# An antibody Fv against a phage DUF1653 protein

The binder covered a surface where strands, short helical turns and loops met, with a cluster of aromatic side chains set among charged and polar ones. That surface belonged to a DUF1653 domain-containing protein from unclassified Caudoviricetes, and the sequence used may be just one domain of it. All the complexes were modelled, so both structures and outcomes were predictions rather than measurements.

Target sequence: MTNNPITTSRVLHYKPRNTNYRMLHHNVKIKSSDGSWELGCVYQDKDSGNIYTRPYSMFDIGNWEIVK

Starting Fv: VH: EVQLQESGPSLVKPSQTLSLTCSVTGDSVTDNTWNWIRKFPGNKLEYMGYISLFGSTNYNPSLKSRISITRDTSKNQYYLQLNSVTTEDTATYYCARSGRDVGLAYWGQGTTLTVSS VL: DVLMTQTPLSLPVSLGDQASISCRSSQSLIDDFGDNALEWYLQKPGQSPKLLIYKASERASGVPDRFSGSGSGTDFTLKISRVEAEDLGVYYCFQYLNDKITFGAGTKLELK

Backbone model:
Amino acid sequence: MTNNPITTSRVLHYKPRNTNYRMLHHNVKIKSSDGSWELGCVYQDKDSGNIYTRPYSMFDIGNWEIVK
Amino acid sequence: EVQLQESGPSLVKPSQTLSLTCSVTGDSVTDNTWNWIRKFPGNKLEYMGYISLFGSTNYNPSLKSRISITRDTSKNQYYLQLNSVTTEDTATYYCARSGRDVGLAYWGQGTTLTVSS
Amino acid sequence: DVLMTQTPLSLPVSLGDQASISCRSSQSLIDDFGDNALEWYLQKPGQSPKLLIYKASERASGVPDRFSGSGSGTDFTLKISRVEAEDLGVYYCFQYLNDKITFGAGTKLELK
């Protein structure tokens, strides 16, 4: 994950849906179903206002563009 | 209402550069993703590439050495440039805007370009 | 590269027939949010392509309910319950996951 530039991003674009997200929090500890903790983020759809959380490992990088 | 219209030459000679313009009304070229598509004789569609709202581009790998997509925000236009054309580039060319959850929501009317000596 | 295989390439029908068109992807089209990045377009003679179905199964605005899309992952189907004259033309499936943006070869829906 140290080579994942999403971890320092402020705005993401999701290509398949043509949607844009503001990163609200980085380095969030997310509890996985196996009982372990994973690092992830909290982000918000700029249009709908919906808020999401996702482990960094669950980004399919080919679908995302880092805007800044 | 968003409208797109292609313009440019109808005939280009082999080895020359094809240049097309898409004129956009009812939206800004900085507010979405703008695409180029072409239809060959025989009804095959080929996706050529896009320019995003942030100015980033993505090109079909088969065209990557020859294609360029750019925009001019003051004229509200975006452009296709295809270098070193051959007769196999004869096609109807379309510009199209993406939509939310939709790849190609709004299409231009298309412009037919023939590559011939 | 994602290969999109569309069958049949030509589909002769009589008006009022049911029609079914298949599209198969060499890779899964399920995106990061669990939706399929798969669309169906119709191009009628002399017109630009027009969106019929997005997310594999959602009808675009103004598209009649005789059109339905189904499938998930790699196998997708477009069905027309009762073909009308305005439905004739070329149908394309289209996918845009991971910047591997590809059309199917097209299916010409034409009268017998």
């Amino acid at each position: 994950m140290t080579n994942n530039p999403i971890t320092t991003s402020r705005v993401l674009h999701y290509k398949p849906r043509n949607t844009n997200y503001r990163m609200l929090h980085h380095n969030v500890k997310i509890k996985s179903s196996d009982g372990s903790w994973e690092l992830g983020c909290v982000y918000q759809d700029k249009d709908s206002g919906n808020i999401y959380t996702r482990p960094y490992s669950m980004f399919d990088i080919g679908n995302w563009e880092i805007v800044k | 209402e968003v409208q797109l219209q292609e313009s440019g030459p109808s005939l280009v000679k082999p080895s020359q550069t094809l240049s097309l313009t898409c004129s956009v009304t009812g939206d800004s070229v900085t507010d979405n993703t703008w695409n180029w598509i072409r239809k060959f004789p025989g009804n095959k569609l080929e996706y050529m590439g896009y320019i995003s709202l942030f100015g980033s581009t993505n090109y079909n790998p088969s065209l990557k050495s020859r294609i360029s997509i750019t925009r001019d925000t003051s004229k509200n236009q975006y452009y296709l440039q295809l270098n070193s054309v051959t007769t196999e580039d004869t096609a109807t060319y379309y510009c199209a805007r993406s939509g939310r959850d939709v790849g190609l929501a709004y299409w231009g009317q298309g412009t037919t370009l023939t590559v011939s000596s | 590269d994602v290969l999109m295989t569309q069958t049949p390439l030509s589909l002769p029908v009589s008006l009022g027939d049911q029609a079914s068109i298949s599209c198969r992807s060499s890779q899964s089209l399920i995106d990061d949010f669990g939706d399929n990045a798969l669309e169906w377009y119709l191009q009628k003679p002399g017109q630009s392509p027009k969106l019929l179905i997005y997310k594999a199964s959602e009808r675009a605005s103004g598209v009649p309910d005789r059109f339905s899309g189904s499938g998930s992952g790699t196998d997708f189907t477009l069905k027309i319950s009762r073909v009308e004259a305005e439905d004739l033309g070329v149908y394309y499936c289209f996918q845009y996951l991971n910047d591997k943006i590809t059309f199917g070869a097209g299916t010409k829906l034409e009268l017998k």

Binder residues carry H: or L: for the heavy or light chain, numbered sequentially along each, and target residues have no prefix. Each design was made from the best so far, its parent, and compared with it.

## The light-chain loops and CDR-H2

The first design combined L:F33→Y with L:D99→N and scored below the parent. In CDR-L1, L:F33 had nestled among Y14, R17, Y21, Y52 and W64, while L:D99 in CDR-L3 had formed a salt bridge with K15. The mutant could not be placed reliably on the target, and either the added hydroxyl or the missing charge could have been responsible.

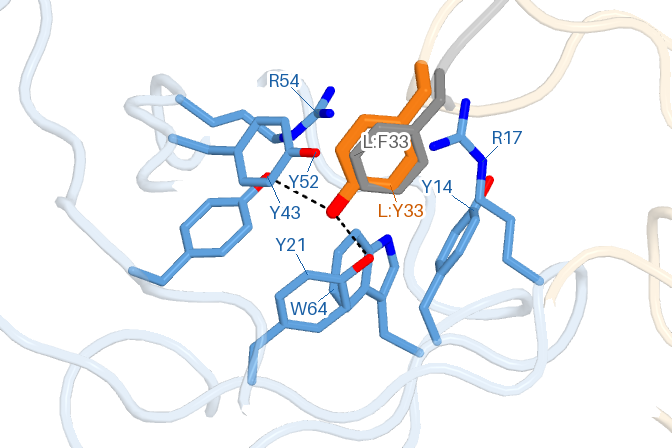
L:F33→Y, with the old side chain in gray, the new one in orange, and target residues including Y14, Y52 and W64 in blue. Only one of the repeated predictions is pictured each time, with dashes for its possible hydrogen bonds; the text counts only contacts that most of the models share.

H:F54→Y scored level with the parent and was not kept. This CDR-H2 ring still lay against H13 and V67, and now also touched and hydrogen-bonded to E65. Elsewhere, the H:G99 backbone gained a bond to N18. Such bonds may only have repaid the cost of displacing water.

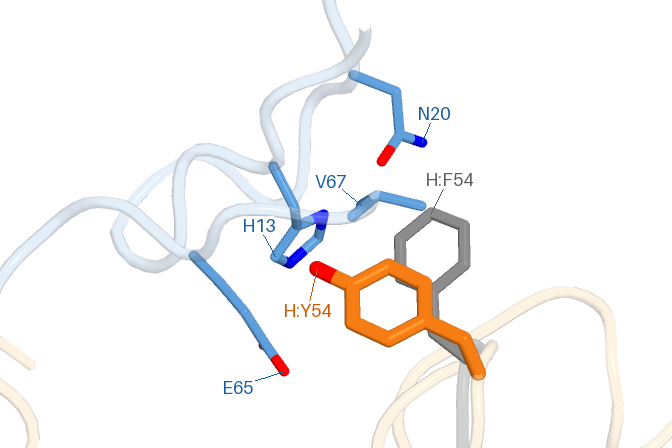
H:F54→Y beside H13, N20, E65 and V67.

Pairing L:F33→L with L:L97→I gave a design that scored far below the parent. It replaced the ring in the aromatic cluster and reshaped a CDR-L3 side chain that had rested on P16 and N63. No dependable model of the complex emerged, and the two effects could not be separated.

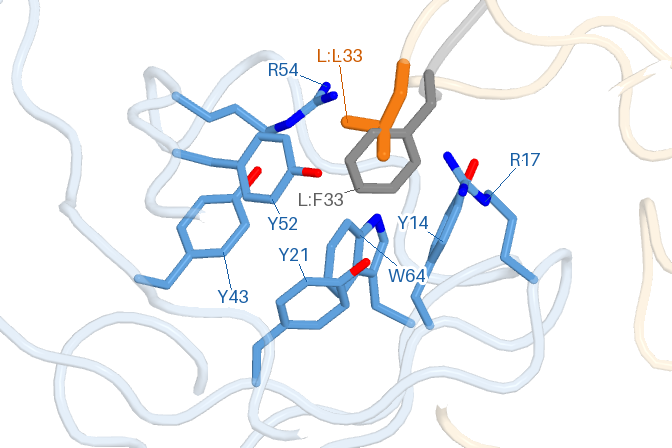
L:F33→L among Y14, R17, Y21, Y52 and W64.

With L:Y96→F, the design scored about the same as the parent, which stayed in place. Either ring at this CDR-L3 position leaned on P16, suggesting that the hydroxyl contributed little. The bond from H:G99 to N18 appeared again.

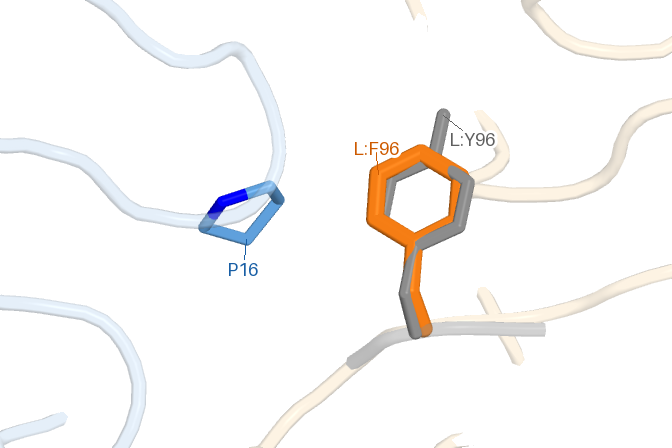
L:Y96→F next to P16.

H:S56→P together with L:F33→H scored below the parent. Proline removed the CDR-H2 hydroxyl that had bonded to E65, and histidine offered the aromatic cluster a smaller, more polar ring. Either might have been costly, but the complex was too uncertain to show new contacts.

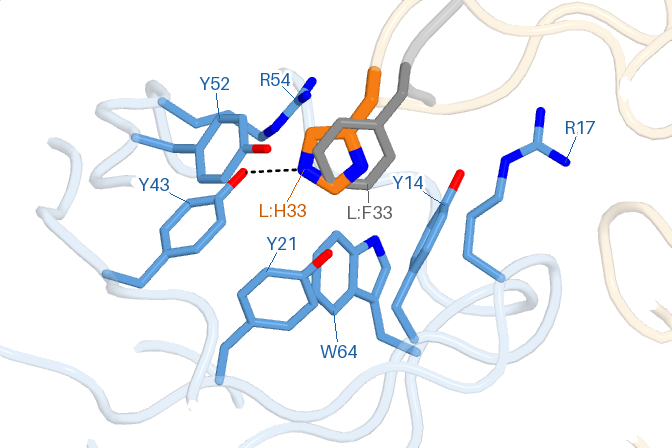
L:F33→H with Y14, R17, Y21, Y52 and W64.

## The heavy chain near N18 and V67

H:G99→Y left the score essentially unchanged and was set aside. This CDR-H3 glycine had only grazed R17 and N18, and the tyrosine found no lasting contact, so the extra bulk was apparently tolerated but unused.

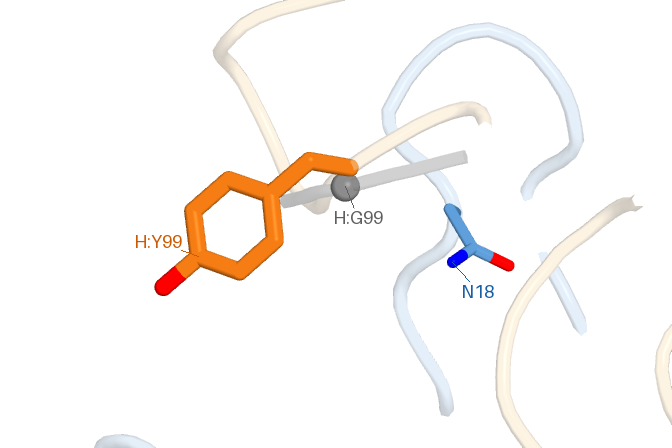
H:G99→Y near N18.

The H:F54→R design also scored on a par with the parent and was not adopted. Arginine gave up the contact with H13, lay along E65 and V67, and bonded to the V67 backbone. Meanwhile, L:F33 reached Y43 and L:D32 lost its bond to W64. A long side chain seemed able to stand in for the ring here.

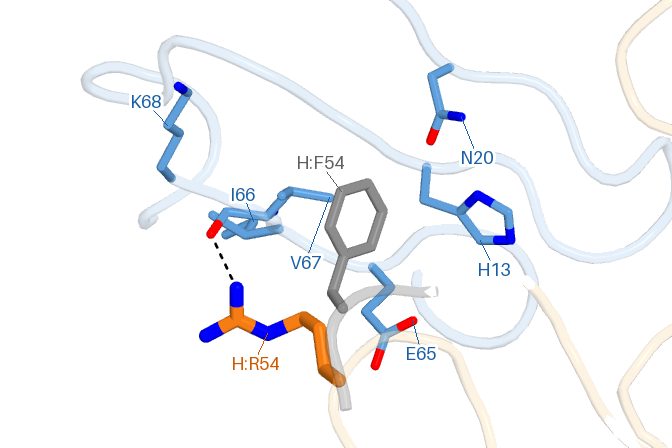
H:F54→R with H13, E65, I66 and V67.

## The polar contacts around N63, D45 and D47

Lengthening a CDR-L1 acid with L:D32→E produced a design that scored alongside the parent without replacing it. Glutamate retained the aspartate's hydrogen bonds to Y14, R54, D60, N63 and W64, some made through backbone, and now pressed against the similarly charged D60. H:G99 gained its bond to N18, while L:N98 lost its backbone bond to N63 and L:D99 lost its hold on K15, at no evident net cost.

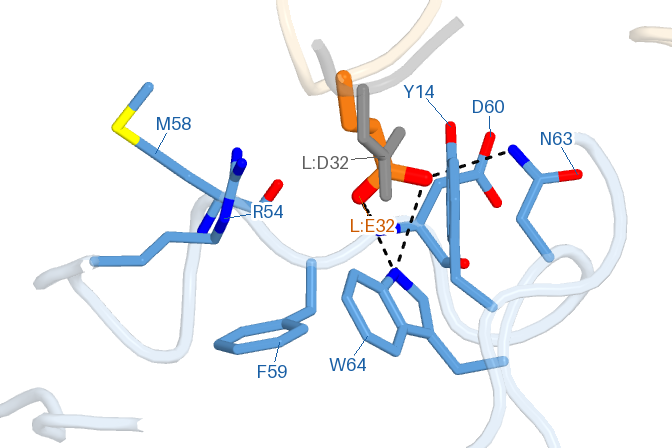
L:D32→E among Y14, R54, D60, N63 and W64.

H:R100→L scored below the parent. From CDR-H3, the arginine had lain across T19 and formed salt bridges with D45 and D47. The mutant's placement was unresolved, but leucine could not have paired with those acids, which probably explained the decline.

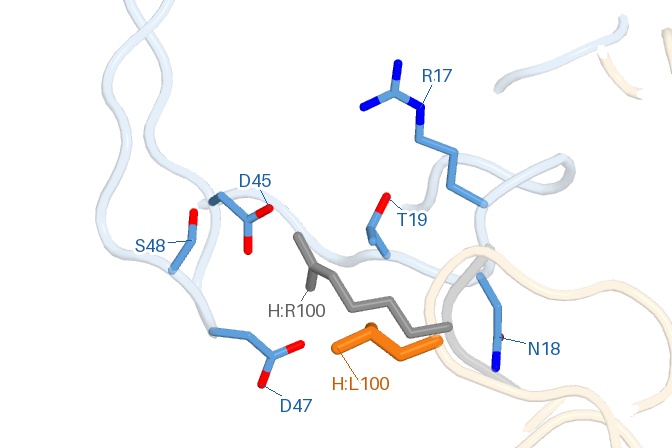
H:R100→L near T19, D45 and D47.

After L:N98→D, the score fell below the parent's. This CDR-L3 asparagine had bonded to N63 through both backbone and side chain, whereas aspartate scarcely reached it. The salt bridge from L:D99 to K15 also disappeared, though L:F33 gained contact with Y43. Since L:D32→E had shed that bridge without a net penalty, the likelier causes were the lost amide donor or the added negative charge near D60.

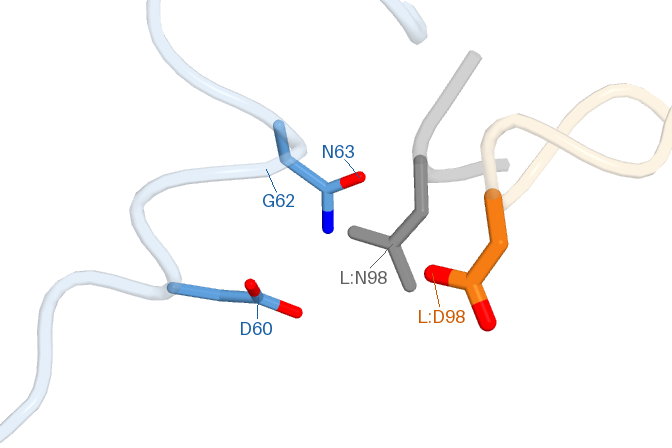
L:N98→D beside D60, G62 and N63.

## The aromatic cluster and the K15–P16 turn

On its own, L:F33→I scored far below the parent. No credible binding arrangement replaced the one in which phenylalanine had met Y14, R17, Y21, Y52 and W64. Flat aromatic faces and an arginine's guanidinium generally suit a ring better than a branched aliphatic chain. That fitted the milder losses with tyrosine and histidine and the large one with leucine, although those designs each carried a second mutation.

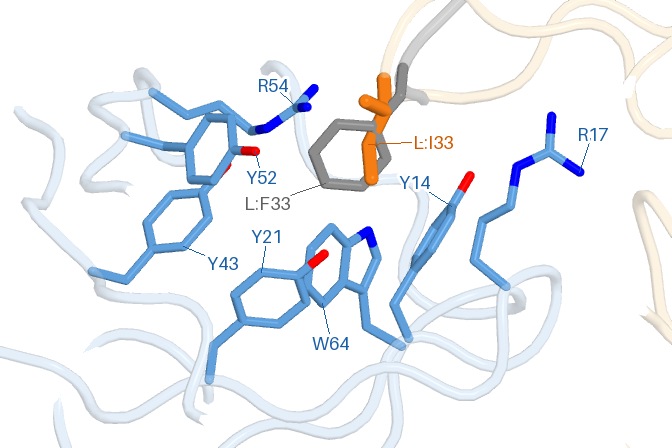
L:F33→I among Y14, R17, Y21, Y52 and W64.

H:G103→W scored above the parent and took over from the starting design. Where glycine had made no persistent contact, the indole extended from CDR-H3 onto K15 and P16. Hydrogen bonds also appeared from H:Y50 to K15, H:S52 to E65 and L:D31 to Y14. A proline ring and a lysine's methylenes offer good surfaces for an aromatic face, and covering them may have helped settle the neighbouring loops.

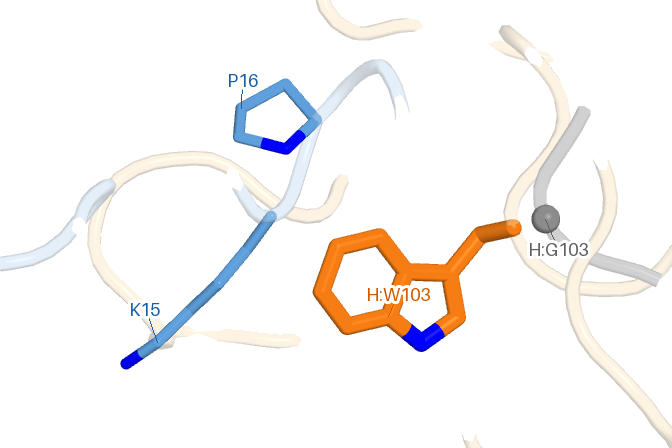
H:G103→W with K15 and P16.

## Around E65 and P16

On the tryptophan-bearing parent, H:F54→Y plus L:Y96→F scored higher, and both mutations were carried forward. H:Y54 preserved the phenylalanine's contacts with H13, E65 and V67 and added a hydrogen bond to N20, while L:F96 stayed on P16. Each mutation had been neutral in the starting design. The new bond was a plausible contributor, but the gain could have depended on either mutation, their combination or the presence of H:W103.

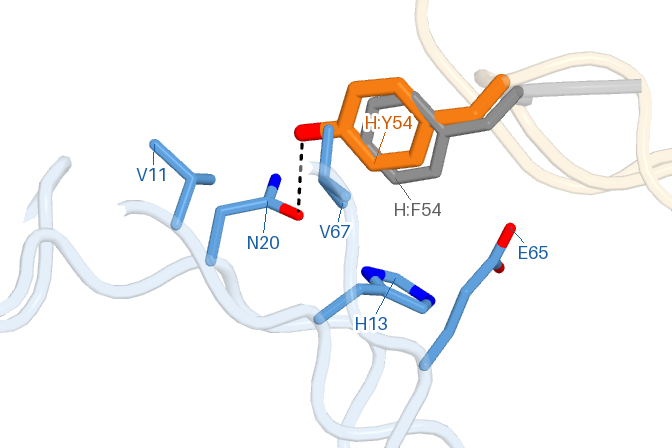
H:F54→Y with V11, H13, N20, E65 and V67.

A design with H:S52→N in CDR-H2 scored above that parent and succeeded it. Asparagine bonded to E65, as serine had. L:N98 gained contact with G62, while H:L53 drew away from H13 and H:Y54 from E65. The longer amide may have met the carboxylate more comfortably, but the contacts did not clearly explain the gain.

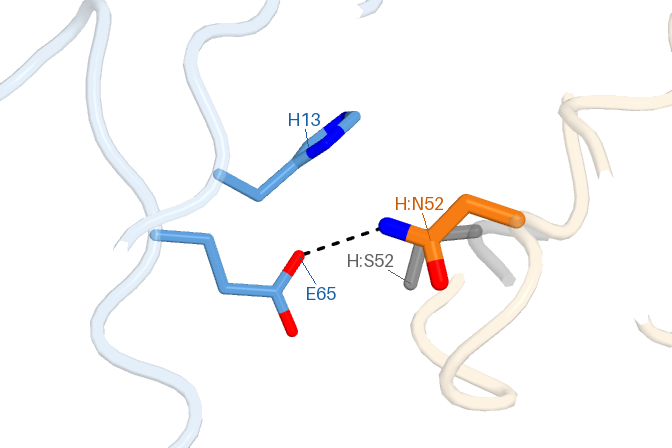
H:S52→N beside H13 and E65.

Combining H:S56→R with L:F96→N put the score below the parent's. Arginine replaced serine's hydrogen bond to E65 with a salt bridge and bonded to the I66 backbone, while asparagine traded ring packing on P16 for a bond to its backbone. H:W103 also lost P16, although L:L97 gained it, and L:D31 exchanged its bond to Y14 for a salt bridge with R17. Stripping the aromatic cover from P16 may have outweighed the new polar contacts, but neither mutation was tested alone.

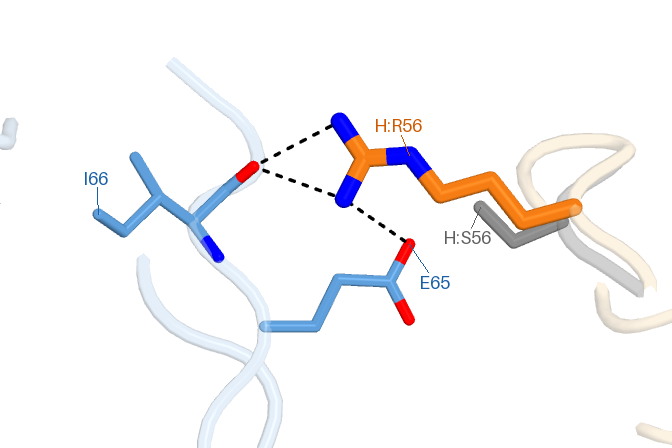
H:S56→R near E65 and I66.

## Around R17 and N18

H:S98→E scored below the parent. This CDR-H3 serine had only brushed N18, whereas glutamate lay against it, and L:L97 picked up contact with N63. The added packing may have come at the price of partly burying a charge with no positive partner on the target.

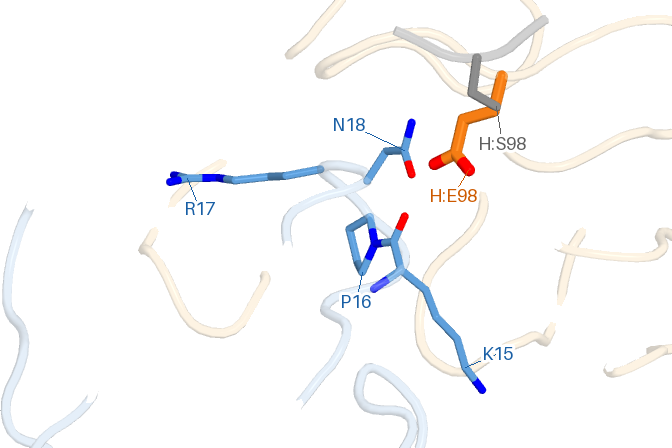
H:S98→E with K15, P16, R17 and N18.

H:S98→T with L:D35→I scored much like the parent, and neither mutation was retained. Threonine turned a glancing contact with N18 into a hydrogen bond, while isoleucine in CDR-L1 replaced a salt bridge to R17 with packing. R17 also lost its backbone bond with H:D101 and was no longer close to the positive L:K55. These gains and losses may have cancelled.

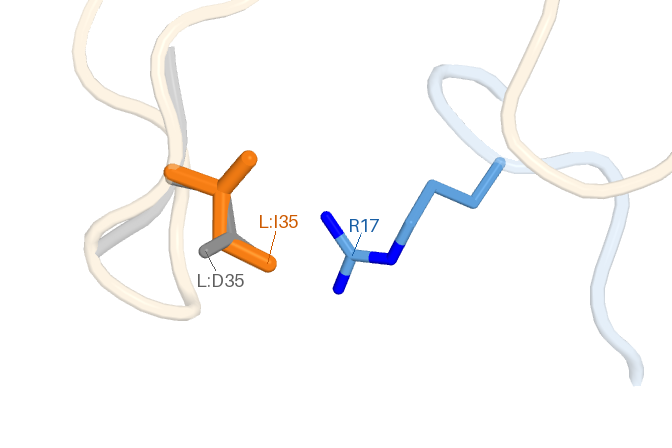
L:D35→I next to R17.

## The whole interface

The best design carried H:S52→N, H:F54→Y, H:G103→W and L:Y96→F. It scored far above the start in predicted binding, and its interface was modelled with confidence.

Final Fv: VH: EVQLQESGPSLVKPSQTLSLTCSVTGDSVTDNTWNWIRKFPGNKLEYMGYINLYGSTNYNPSLKSRISITRDTSKNQYYLQLNSVTTEDTATYYCARSGRDVWLAYWGQGTTLTVSS VL: DVLMTQTPLSLPVSLGDQASISCRSSQSLIDDFGDNALEWYLQKPGQSPKLLIYKASERASGVPDRFSGSGSGTDFTLKISRVEAEDLGVYYCFQFLNDKITFGAGTKLELK

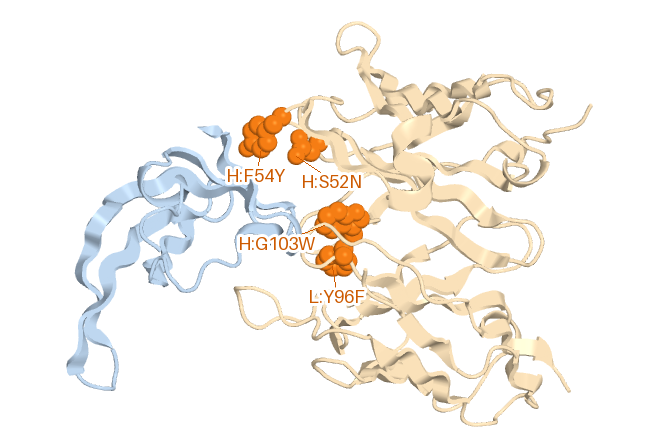
The final complex, with the target in pale blue, the binder in pale orange and the side chains that differ from the start as orange spheres.

The predictions favored aromatic side chains on two parts of this target: phenylalanine at L:33 against Y14, R17, Y52 and W64, and tryptophan at H:103 over K15 and P16, probably supported by a ring at L:96. Around these, they favored arginine at H:100 for D45 and D47, a neutral amide at L:98 near N63, and asparagine at H:52 for E65. Either acid served in the hydrogen-bond network at L:32, and H:54 accepted several large side chains, with tyrosine reaching N20 in the best design.

They argued against an aliphatic residue at L:33, a hydrophobic replacement for H:R100 and new acids at L:98 or H:98, and more tentatively against taking the rings off P16. An extra hydrogen bond or salt bridge was not by itself a dependable route to stronger predicted binding.